Q: The target is the bacterial tRNA(fMet)-specific endonuclease VapC.

Target sequence: MFLLDSDIATLAMREHERVSARLAATDPELVALTLITRLEMLRGRIDAVIKAASAEELLRACLGLATSEEFIGAYRIVQISESAAEQFVQLRANKKLKKIGPGDTLQAAIALATGATLVTRNIKDYASVPGLKLENWAD

Starting minibinder sequence: DEPEARVRAWLEERALIDGFKLRFFEGRDEDGTLVVYVVARARLPDTGVRVRVFFYFRFRGDEPELVRAFTSSPRARRLLERLQ

Modelled complex:
């Protein structure tokens, strides 16, 4: 199974050539998003709706949100298991991983708990996570 | 190109892409089989929201075979149900 992080999933939504070629070569039953990827893809859209100061800005922000939700809704969303939560706690206790933010740490925990490959452009930040399978579909 | 043209013809014959703009991406699966991924996009006229249908094809010789089609759009989902 392949879990797309928010950067890779956004490139897929924008039909990035290399990401889309890898999707073509990958069994679609094996591609999923995490709950964290969904959250990160929607966070900026939701903020734009809340901060809109004109009718035009509000309509544009709502369109952006609806468009992102439409794309995300086509994929299976991997939830957070008890095993992933335990992996997260262990990873956060690791002093070597302190520079990796809590969102990235949770992505890694979900990938470890599911035995999935995490698809990301941020290979270097994840490289120190023991047992984590990584691929970069964009570069 | 020939794979893209065959997939387009397959979709057109079934009236699956009327009103959609298409992007095609070719690849090879782990067995070396030619595969084609299609993103079909349209904007809803009343909201401007972009709706997408994704098609995955593999080739059996020169003939495209639909492996999977999926969408989050309820309107497009009814169309896909006719493939089942």
């Amino acid at each position: 199974m392949f879990l797309l992080d928010s950067d890779i999933a956004t490139l897929a939504m924008r039909e990035h050539e290399r990401v889309s070629a890898r999707l073509a070569a990958t069994d679609p039953e094996l591609v999923a998003l995490t709950l964290i990827t969904r959250l990160e893809m929607l966070r900026g859209r939701i903020d734009a709706v809340i901060k809109a100061a004109s009718a035009e800005e509000l309509l544009r922000a709502c369109l952006g949100l609806a468009t992102s939700e439409e794309f995300i809704g086509a994929y299976r969303i991997v939830q957070i298991s008890e095993s992933a939560a335990e992996q997260f706690v262990q990873l956060r206790a690791n002093k070597k991983l302190k520079k990796i933010g809590p969102g990235d740490t949770l992505q890694a925990a979900i990938a470890l708990a599911t035995g999935a490959t995490l698809v990301t452009r941020n290979i270097k930040d994840y490289a120190s996570v023991p047992g984590l399978k990584l691929e970069n579909w964009a570069d | 190109d020939e794979p893209e043209a065959r997939v387009r013809a397959w979709l057109e014959e079934r009236a699956l892409i009327d009103g959609f703009k298409l992007r095609f991406f070719e690849g090879r699966d782990e067995d070396g089989t030619l595969v084609v991924y299609v993103v079909a996009r349209a904007r809803l006229p009343d909201t401007g929201v972009r709706v997408r249908v994704f098609f995955y094809f593999r080739f059996r010789g020169d003939e495209p075979e639909l492996v999977r089609a999926f969408t989050s759009s309820p309107r497009a989902r009814r169309l896909l149900e006719r493939l089942q």

A: All structures and binding effects here, however plausible, are computed predictions rather than measurements.

Q: What happens if the first round changes binder Phe25 to Lys, Val39 to His and Arg50 to Lys?

A: Predicted binding is far weaker, and the variant cannot be placed reliably on the target. In the parent sequence, Phe25 on strand 1 rests against target Ser20, Val39 on strand 2 meets target Glu15, and Arg50 on strand 3 skims the surface. Making both hydrophobic side chains polar may spoil that fit.

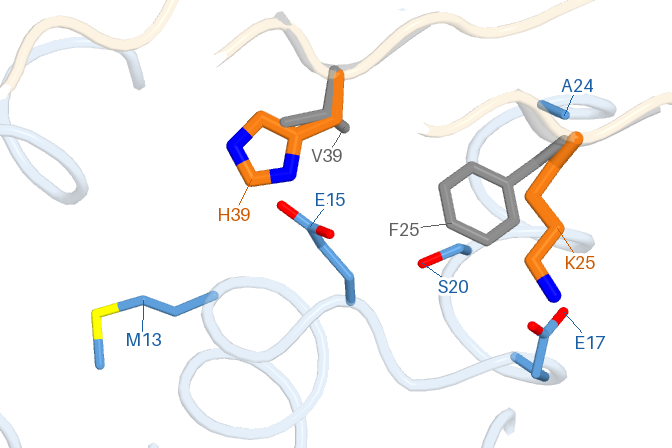
Phe25 to Lys and Val39 to His are overlaid on the parent pose, with old side chains gray, new ones orange and target residues, including Glu15 and Ser20, blue. Here and below, any dashes link polar atoms that lie close in one sampled model; some don't hold up in repeat predictions, and the text doesn't count them.

Q: How about Asp29 to Ala with Tyr37 to Leu?

A: The pair ranks far worse, with no dependable binding geometry. Binder Tyr37, on strand 2, covers Ser20, Leu23 and Ala24 of a target helix, while Asp29, on strand 1, only brushes target Ala25. Losing the broad ring could be the cost, but the mutations are not separated.

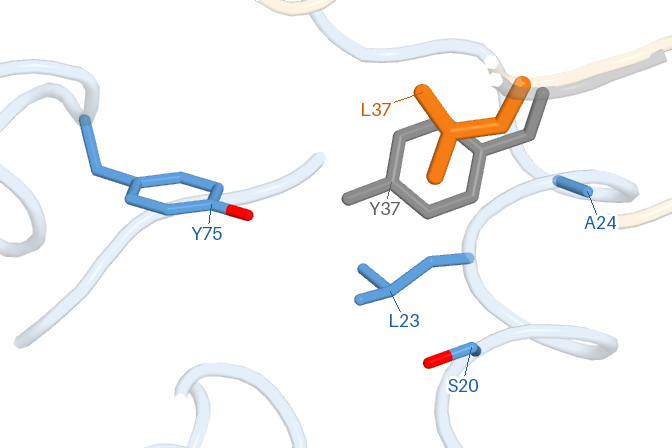
Tyr37 to Leu is shown beside target Ser20, Leu23, Ala24 and Tyr75.

Q: And Phe25 to Thr, Arg41 to Asn and Val49 to Ile?

A: This is a much poorer predicted binder, and its placement is uncertain. Neutral asparagine cannot reproduce the salt bridge from Arg41, on strand 2, to target Glu15, and threonine offers target Ser20 less surface than phenylalanine. The change at Val49, which sits on strand 3 against target Leu63 and Ala66, is chemically milder.

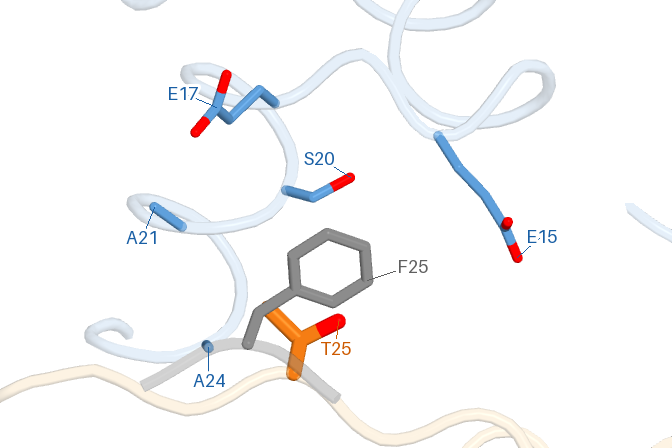
Phe25 to Thr appears with target Glu15, Glu17 and Ser20.

Q: What do Glu26 to Tyr, Val39 to Asn and Arg50 to Thr do?

A: Predicted binding is greatly reduced, leaving no trustworthy complex to inspect. Binder Glu26, on strand 1, and Arg50 are peripheral in the parent sequence. Val39 again turns polar beside target Glu15, which makes it a suspect.

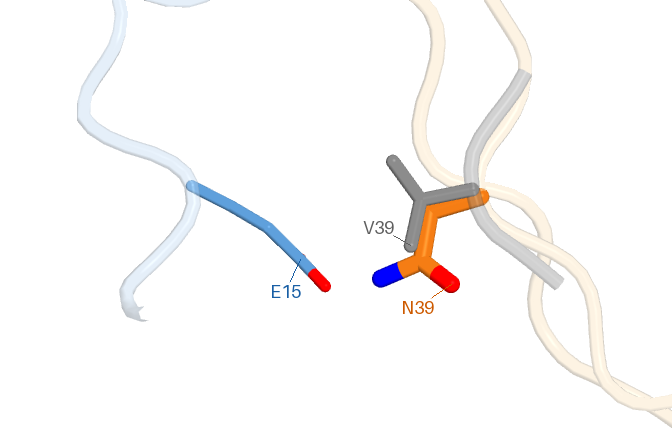
Val39 to Asn is superimposed on the parent pose near target Glu15.

Q: What about Ile17 to Leu and Arg28 to Glu?

A: They come out far behind in the prediction, without a settled binding mode. The contacts explain little: Ile17, in a binder loop, has no lasting partner on the target, and Arg28, on strand 1, just grazes target Ala25.

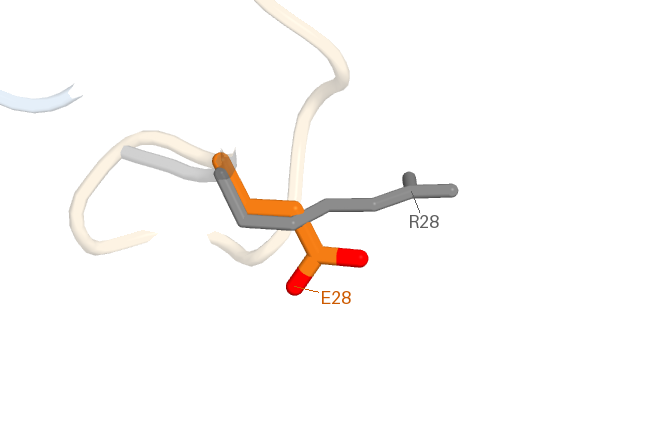
Arg28 to Glu is laid onto the parent pose, with no target residue near enough to draw.

Q: Suppose the round changes Phe25 to Met and Tyr37 to Asp?

A: The design ranks far worse, and its position on the target is unresolved. Both aromatic rings around target Ser20 are gone, and a short, charged aspartate is probably a poor partner for the nonpolar target residues Leu23 and Ala24. The starting design remains the parent sequence.

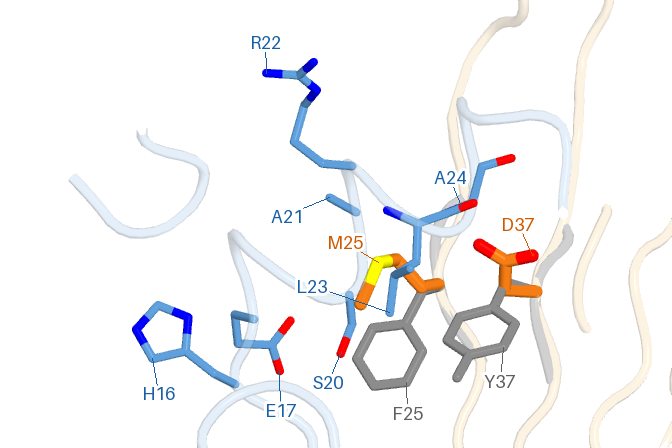
Phe25 to Met and Tyr37 to Asp are overlaid on the parent pose by target Ser20, Leu23 and Ala24.

Q: How do Val67 to Ile and Phe70 to Arg fare?

A: Predicted binding is improved, and both strand 4 mutations enter the parent sequence. Binder Phe70 simply leans on target Ala74, whereas arginine donates hydrogen bonds to the backbone of target Pro28 and Ala74. Binder Phe25 also picks up target Glu15. Position 67 has no persistent contact before or after, so the arginine is the likelier contributor.

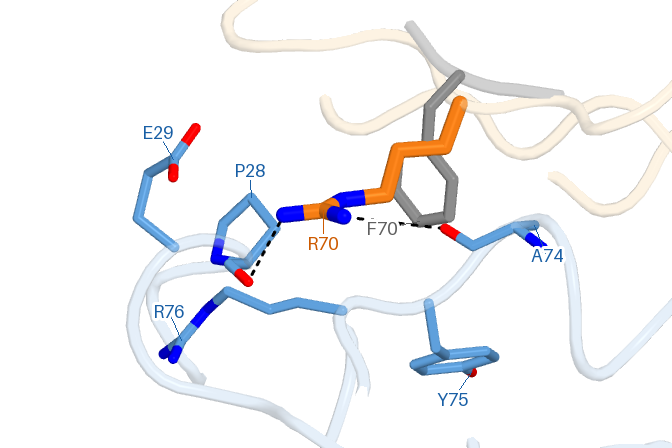
Phe70 to Arg is drawn with target Pro28, Glu29 and Ala74.

Q: What follows from Phe25 to Leu, Gly27 to Arg and Arg68 to Lys?

A: Much weaker predicted binding, with no reliable arrangement of the chains. Phe25 now spans target Glu15, Glu17 and Ser20, which leucine may not manage. Arginine could crowd target Ala24 where Gly27, on strand 1, only just reaches it. Lysine keeps the charge that Arg68, on strand 4, pairs with target Glu29.

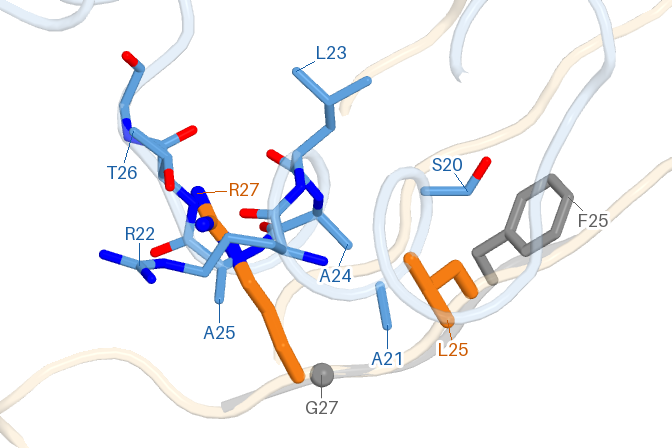
Phe25 to Leu and Gly27 to Arg are set on the parent pose near target Ser20 and Ala24.

Q: And Asp29 to Ala, Glu65 to Arg and Ser72 to Gly?

A: This ranks better and becomes the parent sequence. Binder loop residue 72 gives up its hydrogen bonds to target Glu70, but neighboring Ser73 now touches that glutamate and hydrogen-bonds to it, perhaps because glycine lets the loop adjust. Ala29 stays marginal, and Arg65, on strand 4, has no stable contact, although a more positive binder may suit this glutamate-rich site.

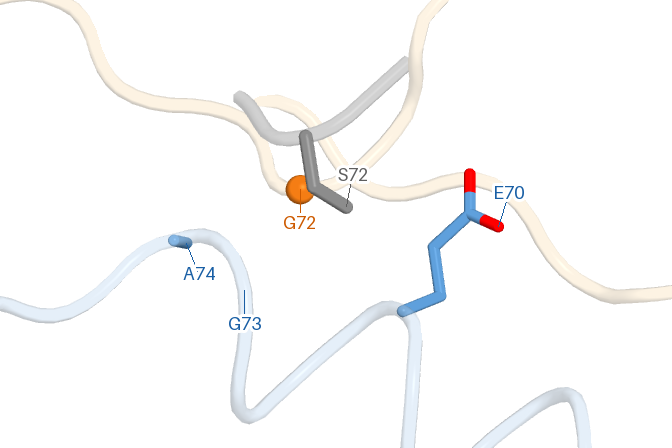
Ser72 to Gly is shown beside target Glu70, Gly73 and Ala74.

Q: What is the result of Tyr37 to Asp with Arg68 to Lys?

A: Predicted binding is sharply reduced. Lys68 preserves the contact with target Pro28 and the salt bridge to Glu29, but Asp37 reaches only target Ala24, losing Ser20 and Leu23. Contacts shift elsewhere too, with binder Tyr56 taking over from Val35 at Ala24. A carboxylate against that nonpolar patch seems the likelier problem.

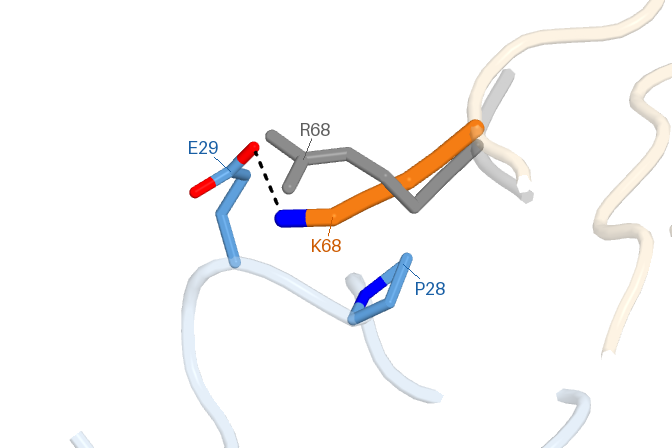
Arg68 to Lys appears with target Pro28 and Glu29.

Q: How does a round of Tyr37 to Lys, Val49 to Ile and Phe54 to His go?

A: Predicted binding is essentially unchanged, so the parent sequence stays. Lys37 lies against target Leu23 and Ala24, plausibly using the long hydrocarbon stem that aspartate lacks. Ile49 retains target Ala66, while His54, on strand 3, keeps target Phe71 but lets go of Ala74.

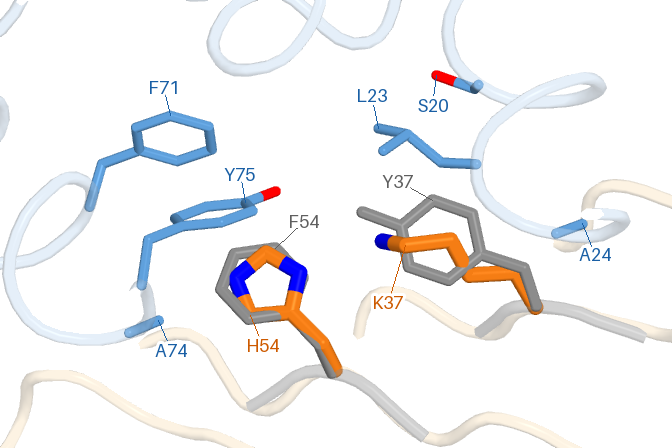
Tyr37 to Lys and Phe54 to His are drawn with target Leu23, Ala24, Phe71 and Ala74.

Q: What about Val39 to Ile, Arg50 to Lys and Arg52 to Lys?

A: That is a poorer predicted binder. Ile39 still meets target Glu15, and Lys50 remains peripheral. On strand 3, Lys52 keeps the hydrogen bond to the backbone of target Met13, adding a salt bridge to Glu15 and a bond from its own backbone to Glu70. Binder Ser73 loses its hydrogen bond, but these mixed changes do not clearly explain the decline.

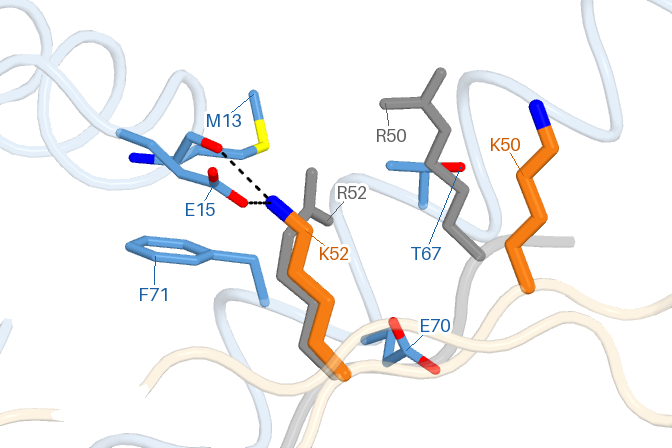
Arg52 to Lys and Arg50 to Lys are shown among target Met13, Glu15, Thr67 and Glu70.

Q: And Arg23 to His, Arg41 to Pro and Val51 to Gln?

A: The variant falls far behind in the prediction and has no convincing placement. In the parent sequence, Arg23 on strand 1 forms salt bridges with target Glu15 and Glu17, and Arg41 also pairs with Glu15. Neither replacement supplies a comparable charge, and proline may distort strand 2. Val51, on strand 3, has only a glancing contact with target Glu70 to lose.

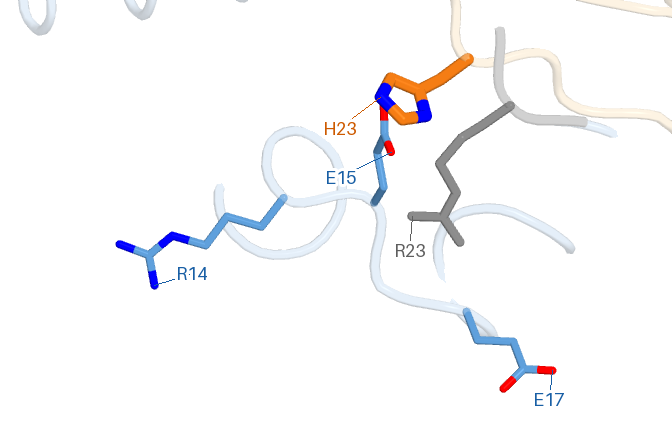
Arg23 to His appears beside target Arg14, Glu15 and Glu17.

Q: What comes of Tyr37 to Leu, Val49 to Ile and Arg50 to Pro?

A: Predicted binding is stronger, and all three are carried forward. Pro50 settles against target Thr67, and the backbone of binder Arg52 bonds to target Glu70, so proline may favor a useful local shape. Yet Leu37 keeps only target Ala24, Ile49 loosens from target Leu63 and Ala66, and binder Ser73 leaves Glu70. Leu37 and Ala29, the pair that ranks far worse in the second round, are now both present, so their effect appears to depend on the surrounding sequence.

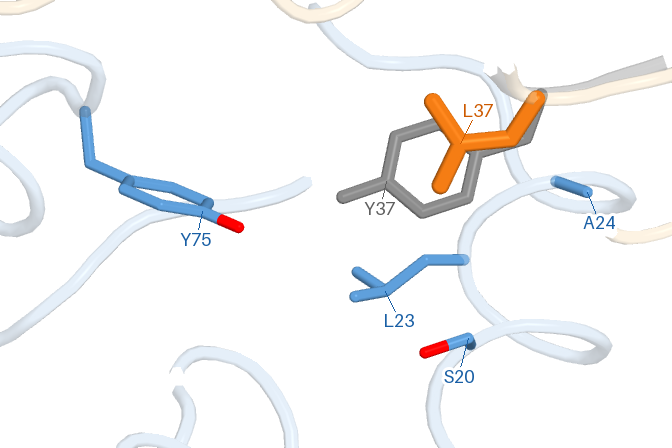
Tyr37 to Leu is drawn with target Ser20, Leu23, Ala24 and Tyr75.

Q: How about Ile49 to Ala and Thr71 to Asp?

A: This ranks much worse, despite some added contacts elsewhere. Asp71, in a binder loop, puts a negative charge near target Glu70, where repulsion is likely. Ala49 also loses isoleucine's light touch on target Leu63 and Ala66, so either mutation could contribute.

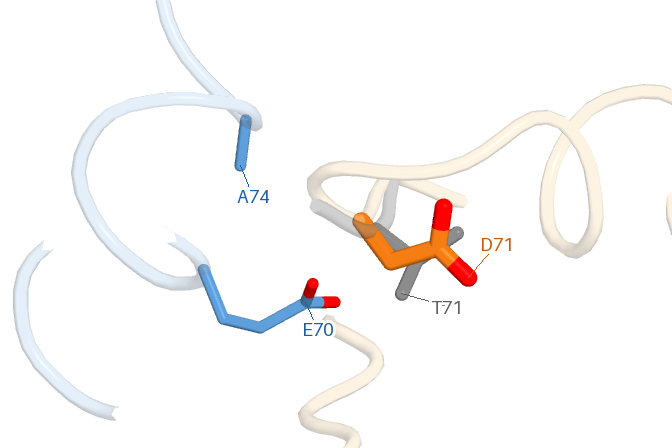
Thr71 to Asp is shown near target Glu70 and Ala74.

Q: What happens with Leu37 to Trp, Arg43 to Met and Pro50 to Tyr?

A: Predicted binding is far weaker. Trp37 regains target Ser20 and Leu23, but binder Val35 comes off target Ala24 and Ala25, and Phe25 leaves target Glu17, as though the large ring displaces its neighbors. Tyr50 lacks proline's fit against target Thr67, and Met43, on strand 2, drops a faint contact with target Leu63.

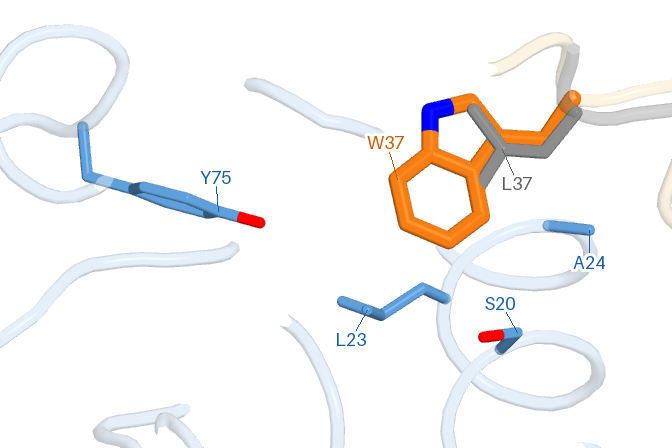
Leu37 to Trp appears with target Ser20, Leu23, Ala24 and Tyr75.

Q: Which design is best overall?

A: The one combining Asp29 to Ala, Tyr37 to Leu, Val49 to Ile, Arg50 to Pro, Glu65 to Arg, Val67 to Ile, Phe70 to Arg and Ser72 to Gly. It ranks far better than the start, with a confidently predicted interface.

Final sequence: DEPEARVRAWLEERALIDGFKLRFFEGRAEDGTLVVLVVARARLPDTGIPVRVFFYFRFRGDEPRLIRARTGSPRARRLLERLQ

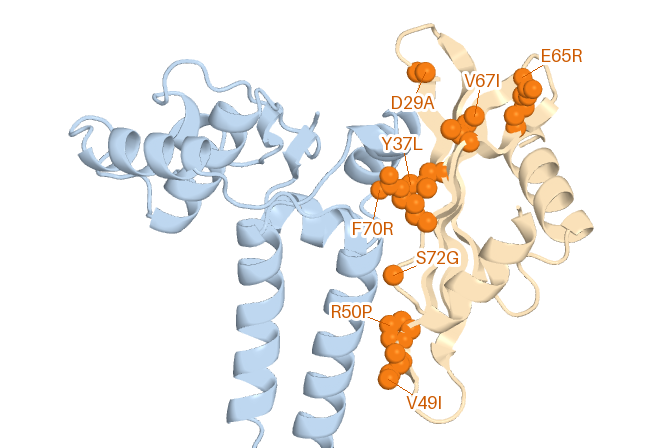
The whole final complex shows the target in pale blue and the binder in pale orange, with side chains that differ from the start as orange spheres.

Q: So what does this target want from a binder?

A: The predictions favor a sheet that meets the target's glutamates with arginines: binder Arg23 and Arg41 at target Glu15, Arg23 also at Glu17, Arg52 at Glu70 and Arg68 at Glu29. Binder Arg52 and Arg70 also offer hydrogen bonds to the target backbone at Met13 and Pro28, respectively.

Among these charges, the favored surface is hydrophobic. Binder Phe25 and Val39 lie by target Glu15, Val35 and Leu37 by Ala24, Pro50 by Thr67, Phe54 by Phe71 and Ala74, and Tyr56 by Pro28. Binder position 37 accommodates tyrosine, leucine or lysine, depending on context.

The predictions disfavor designs that replace binder Phe25 or Val39, remove the arginines at target Glu15, put aspartate or tryptophan at binder position 37, or bring an acid close to target Glu70. Since every round combines mutations, each of these preferences is an inference.